Q: The target is an H-type lectin domain-containing protein from Rhodobacterales.

Target sequence: MSDGYSFTAVRQGSAMLFNHHESGGEMWTGEGPREIRRYVEFGHTFIGNPAVHVSLGLIDSIASSNLRTDISAADVTKDGFTILFRTWGDSRLARIRADWLAIGPGYDPAIWALD

Starting minibinder: SPDRVVEEITYTETVKGKDGKEYPVKIRARLLADDRLVITFSVDSNVPPKLEVEIKDGNIKIRIN

In silico complex, binder last:
């Protein structure tokens, strides 16, 4: 086991991916495969690609139909990632909030001191 | 108002993650006057697990990956 130090950075947040109930958007009014993509920026946080977890935090759906959701993190880099949300069939979704967490290698504080 | 809550339940479900660790998940489900179901989740963890949620035939099923 290494006894050395490492620098770990953590970022987290939430995103309301859509609100189609009031706008009449396709997640509420449409059918079949439907998709929302949302880019999330980390800023100058990581020196390498972090591990990213995405989860559903709020689901607002018509009560009378089955819920069909697929949420994931895509295109993860040290600068950001994309939340990818999909639904299909006769799902009628009013709002979806995603919650996310990123953990990865951070900057060495000594490097910032040379700036 | 269509956003009026007509019924609400709040409960905690313990869900086991892939790491074998158990995570308490607080669930709040609200039925709105316009026949929408609003479900919120919270997990008290620094590394929240990925929640997969299914609603089928009125049943809510939660998995943690």
């Amino acid at each position: 086991m290494s006894d050395g130090y490492s620098f770990t950075a953590v970022r987290q947040g939430s995103a309301m991916l859509f609100n189609h109930h009031e706008s009449g958007g396709e997640m509420w009014t449409g059918e079949g495969p439907r998709e929302i993509r949302r880019y999330v920026e980390f800023g100058h946080t990581f020196i390498g690609n972090p591990a990213v977890h995405v989860s559903l935090g709020l689901i607002d759906s018509i009560a009378s139909s089955n819920l069909r959701t697929d949420i994931s993190a895509a295109d993860v880099t040290k600068d950001g990632f994309t939340i990818l949300f999909r639904t299909w069939g006769d799902s009628r979704l009013a709002r979806i909030r995603a919650d996310w967490l990123a953990i990865g290698p951070g900057y060495d504080p000594a490097i910032w001191a040379l700036d | 108002s269509p956003d009026r809550v007509v019924e609400e339940i709040t409960y905690t479900e313990t869900v086991k993650g892939k790491d074998g660790k158990e995570y308490p998940v607080k669930i709040r489900a609200r039925l709105l006057a316009d026949d929408r179901l609003v479900i919120t989740f919270s997990v008290d963890s620094n590394v929240p697990p990925k929640l997969e949620v299914e609603i089928k035939d009125g049943n809510i099923k939660i998995r943690i990956n």

A: Every structure and binding effect discussed here is computed, not measured.

Q: I'm thinking about L to K at position 31 of the binder. Worth it?

A: Not for binding; no change is expected. L31, in strand 2, only grazes target A63, and lysine finds no lasting contact, so little seems at stake. The starting design remains the template, meaning the best design so far.

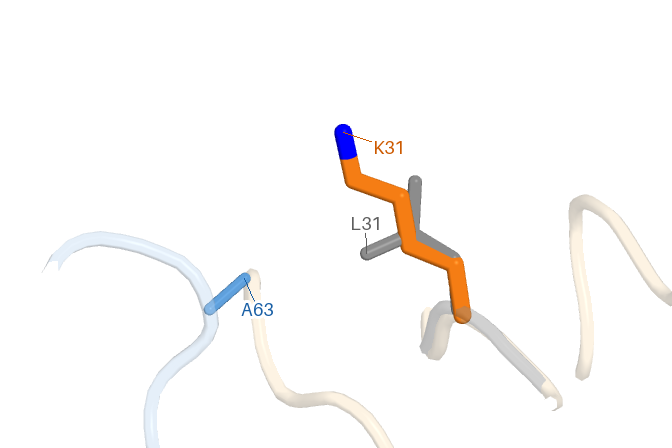
L to K at position 31 beside target A63, with the old side chain gray, the new one orange and the target blue. Throughout, dashed lines are the polar contacts of just the one model drawn; only those that persist from model to model count as bonds in the text.

Q: Do D to E at position 34 and D to M at position 35 improve complementarity?

A: No, predicted binding worsens. In the template, loop residue D34 hydrogen-bonds to target H21, and D35 in strand 3 pairs backbones with target A63. This candidate cannot be placed reliably, so contacts cannot show which mutation is responsible.

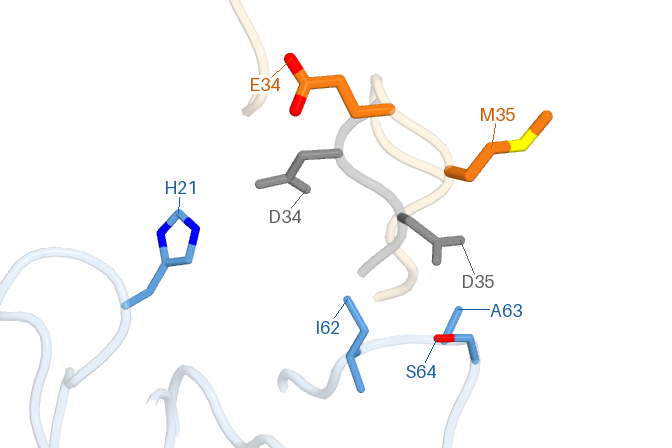
D to E at position 34 and D to M at position 35, overlaid on the earlier pose near target H21, I62, A63 and S64.

Q: True or false: K to N at position 50 with L to I at position 51 strengthens binding.

A: False; modelled binding is essentially unchanged, and the template stays. Its loop residue K50 hydrogen-bonds to the backbone of target I71, and its L51 backbone, in strand 4, bonds to target S55. The replacements only brush target V54 to L56, at no apparent cost.

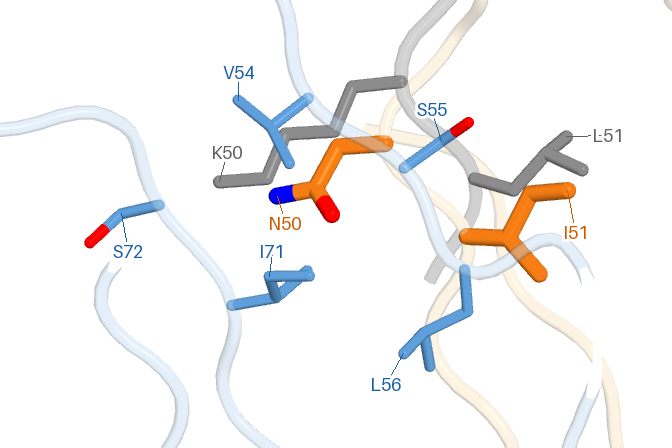
K to N at position 50 and L to I at position 51, with target V54, S55, L56, I71 and S72.

Q: Does I to L at position 39 with E to D at position 54 favour binding or disfavour it?

A: It is predicted to favour it, and becomes the template. Binder position 39, in strand 3, keeps its backbone pairing with target I59. In strand 4, D54 lightly touches target L67 to T69, where E54 has no stable contact. Binder V53 gains packing against target L56 and a backbone hydrogen bond to target T69, while binder V47 leaves target L101. Strand 4 may sit better, but neither mutation can be credited alone.

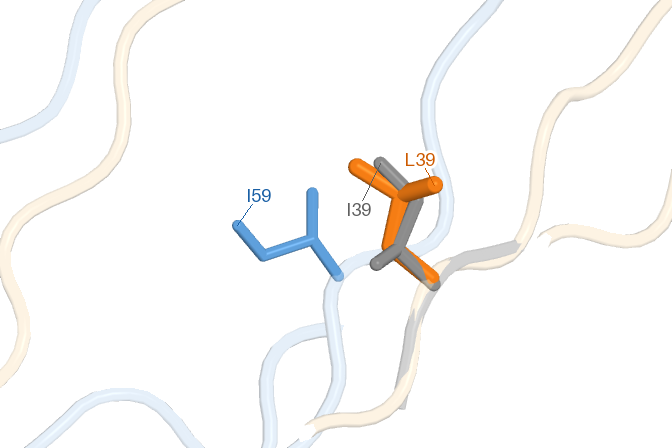
I to L at position 39, with target I59.

Q: Is it true that K to L at position 50 would leave binding unaffected?

A: No, it is expected to drop. Leucine rests against target H53, giving up lysine's hydrogen bond and packing with target I71. The binder shifts, and its P48, L51 and V53 lose contacts. Since the asparagine candidate tolerates losing that bond, the shift is the likelier cause.

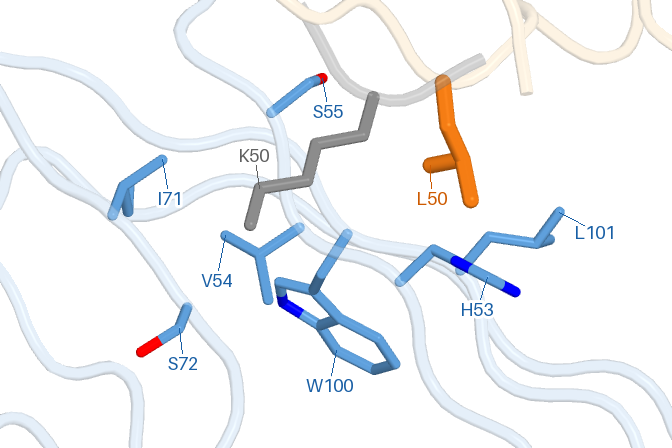
K to L at position 50, with target residues including H53, S55, I71 and L101.

Q: Does D to N at position 34 with P to I at position 49 gain or lose affinity against the template?

A: It loses predicted affinity. Binder N34 drops the hydrogen bond to target H21, and binder R36 stops packing against target D60 and S61. At loop position 49, isoleucine, like proline, only skims the target around S55, while binder K50 loses packing with target I71. A new bond from binder D35 to target S64 apparently fails to compensate. Either mutation could be responsible.

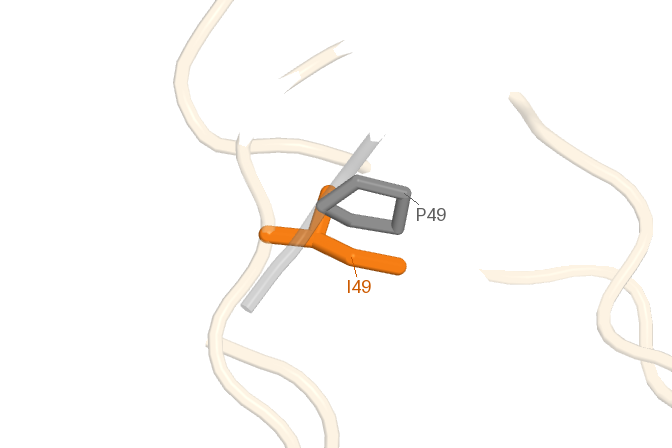
P to I at position 49 of the binder.

Q: How about F to M at position 41 with K to A at position 50? Worth it?

A: Not for binding; no change is predicted, so neither is kept. In strand 3, methionine preserves phenylalanine's backbone bond to target G57 and packing against target G57 and I59, and adds target L56. It plausibly fills the same hydrophobic role. Alanine gives up target I71, again suggesting that lysine's contact there is dispensable.

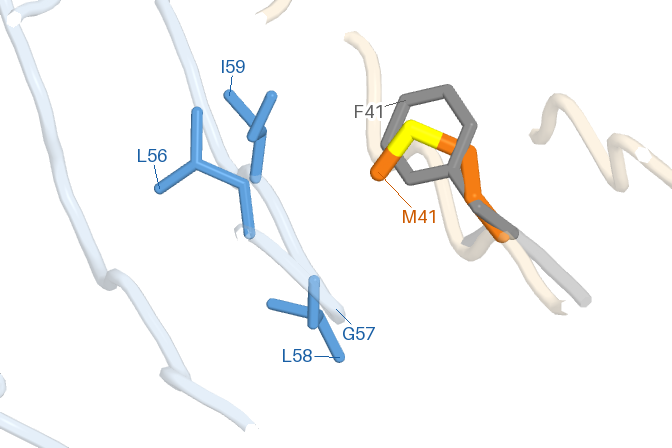
F to M at position 41, with target L56, G57, L58 and I59.

Q: Do E to N at position 52 and K to E at position 56 improve complementarity?

A: Yes, computed binding improves, and both strand 4 mutations enter the template. Where E52 has no steady partner, N52 packs against target D70 and hydrogen-bonds to the backbone of target I71. Binder E56 replaces lysine's faint touch on target N66 with a salt bridge to target R68. Binder R63 also bonds to the backbone of target T69. Removing an acid near aspartate and adding one near arginine both make electrostatic sense, though their contributions are not separated.

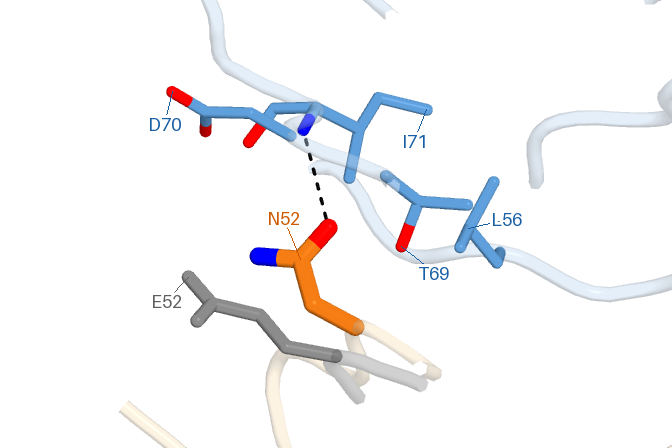
E to N at position 52, with target L56, T69, D70 and I71.

Q: True or false: V to L at position 53 with D to N at position 54 strengthens binding.

A: False; predicted binding gets much weaker. Binder L53 still packs against target I59, and adds target L67 and backbone pairing with target T69, while position 54 stays in light contact. However, binder L51 loses its backbone pairing with target L56, and binder R63 its bond to target T69. Extra bulk or lost charge may unsettle strand 4.

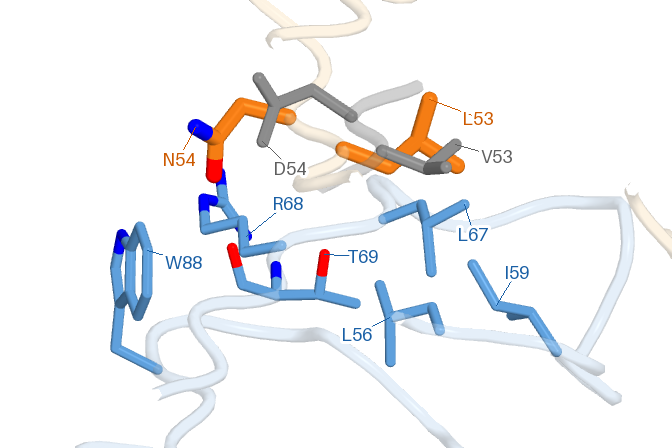
V to L at position 53 and D to N at position 54, with target residues including L56, I59, L67 and T69.

Q: Does D to L at position 34 favour binding or disfavour it?

A: Neither, the predictions suggest, so D34 stays. In this template it only grazes target H21 and I62, and leucine makes no lasting contact. Binder D35 gains a bond to target S64, while binder R36 loses packing with target S61. Position 34 appears peripheral.

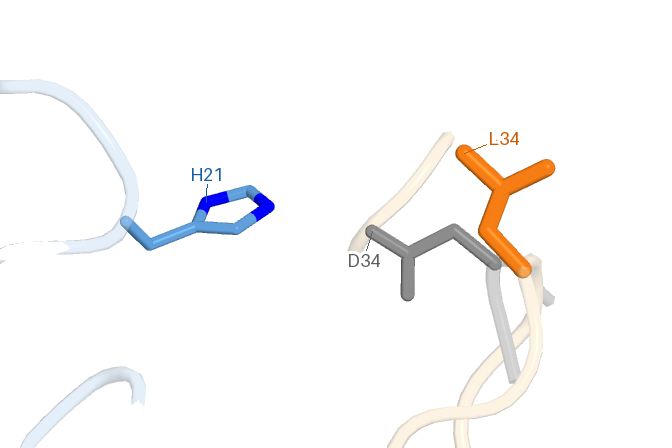
D to L at position 34, with target H21.

Q: Is it true that T to E at position 40 would leave binding unaffected?

A: No, it is predicted to rise, making this the template. Glutamate keeps threonine's packing against target L58 and adds a salt bridge to target R97. Its length and negative charge probably let it engage the arginine from strand 3. Binder N52 also gains a hydrogen bond to target T69.

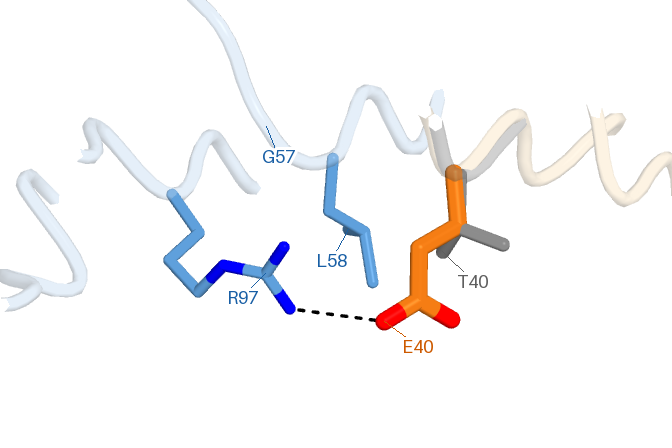
T to E at position 40, with target G57, L58 and R97.

Q: Explain whether E to P at position 40 with D to N at position 54 gains or loses affinity.

A: It loses a great deal of predicted affinity, and no reliable pose emerges. Proline cannot form the salt bridge to target R97 and generally disrupts strands. That is a plausible cause, but the mutation near target R68, at binder position 54, may contribute.

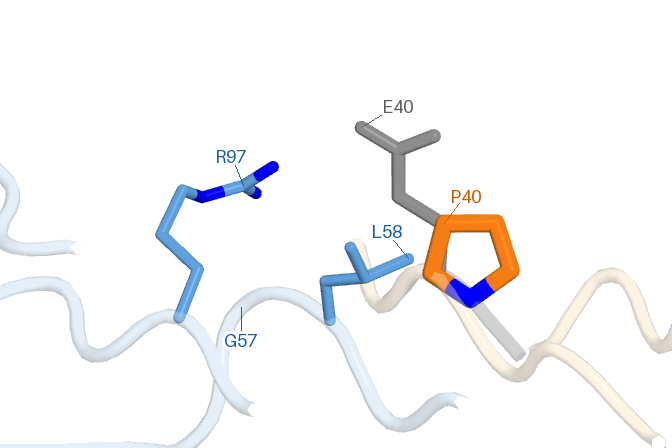
E to P at position 40, with target G57, L58 and R97.

Q: I'm considering V to L at position 47 with V to S at position 53. Worth it?

A: Probably not; binding is predicted to fall sharply. Binder loop position 47 loses its packing with target H53. Binder S53 keeps the backbone bond to target T69 but loses valine's packing against target I59, plausibly because serine is small and polar. Binder L51 and N52 also lose hydrogen bonds. Both mutations may matter.

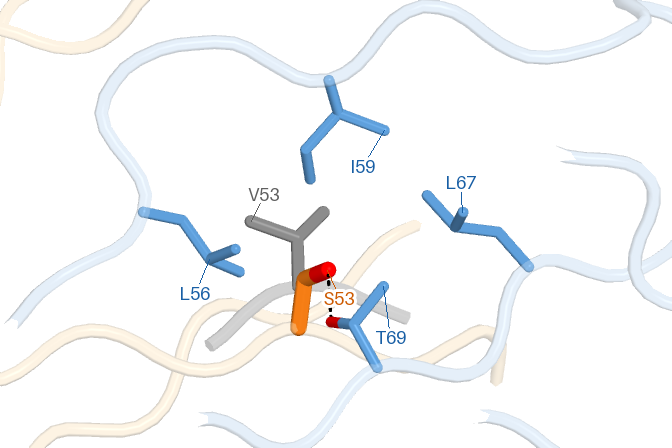
V to S at position 53, with target L56, I59, L67 and T69.

Q: Do I to V at position 27 and N to D at position 65 improve complementarity?

A: Modelled binding improves, and both join the template. Yet neither position 27, in strand 2, nor position 65, at the binder's end, steadily touches the target before or after. The contacts do not explain this gain.

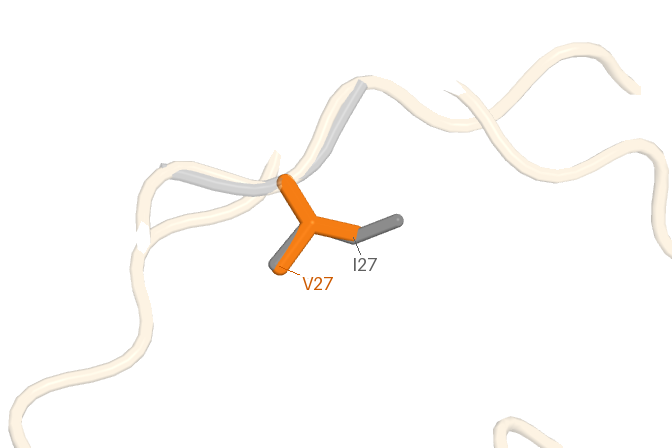
I to V at position 27 of the binder.

Q: True or false: L to K at position 51 with I to L at position 55 strengthens binding.

A: False; computed binding is far weaker. In the template, L51 pairs backbones with target L56, and I55 both pairs with and packs against target L67. Neither replacement holds a steady contact, the binder shifts, and its P49, K50 and N52 lose interactions. Strand 4 seems to lose its anchors, though neither mutation is isolated.

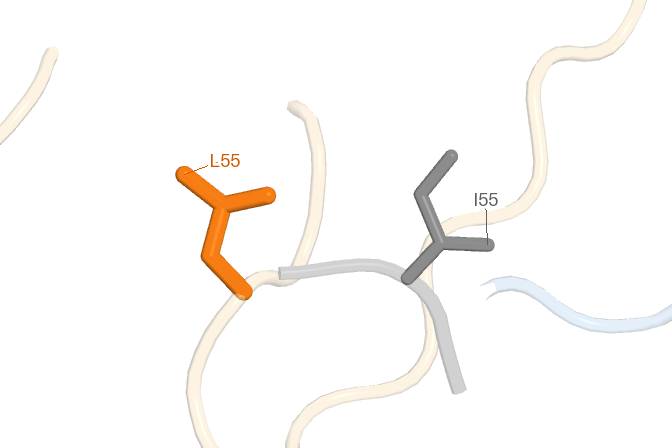
I to L at position 55, with the old binder overlaid on the new pose.

Q: Does P to T at position 24 favour binding or disfavour it?

A: The prediction favours it, and it is kept. Neither residue steadily contacts the target. Elsewhere, binder F41 and P48 gain packing against target G57 and H53 respectively, binder K50 moves from target I71 to S72, and binder L51 loses its bond to target S55. Threonine may suit strand 2 better than proline, acting indirectly.

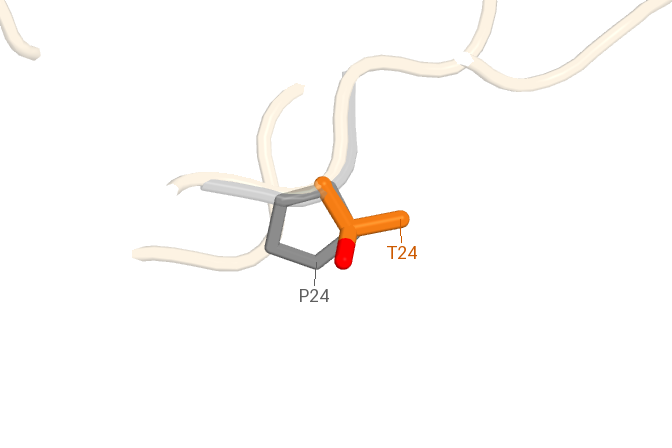
P to T at position 24 of the binder.

Q: Which design is best overall?

A: That last candidate, with a confidently modelled interface and far better predicted binding than the start. It carries T24, V27, L39, E40, N52, D54, E56 and D65.

Final sequence: SPDRVVEEITYTETVKGKDGKEYTVKVRARLLADDRLVLEFSVDSNVPPKLNVDIEDGNIKIRID

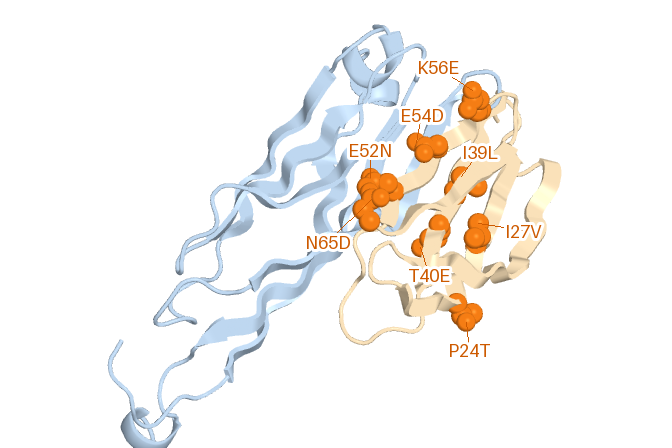
The final complex, with the target pale blue, the binder pale orange and side chains that differ from the start as orange spheres.

Q: What does this target want from a binder?

A: The predictions favour two strands pairing with its backbone: binder strand 3 along target G57 to A63, and strand 4 at target L56 and L67. Hydrophobic binder side chains support them: V38 against target L58, F41 and V53 against target I59, and I55 against target L67. Methionine also seems acceptable at 41.

Around these, they favour matched charges: binder R36 with target D60, binder E40 with target R97, and binder E56 with target R68. A neutral hydrogen-bonding residue at binder position 52 appears to suit target D70.

They argue against leucine at binder position 50. From paired mutations only, they also caution against proline at 40, leucine or serine at 53, asparagine at 54, and lysine at 51 with leucine at 55. Preserving the alignment of both strands appears to matter more than adding a local contact.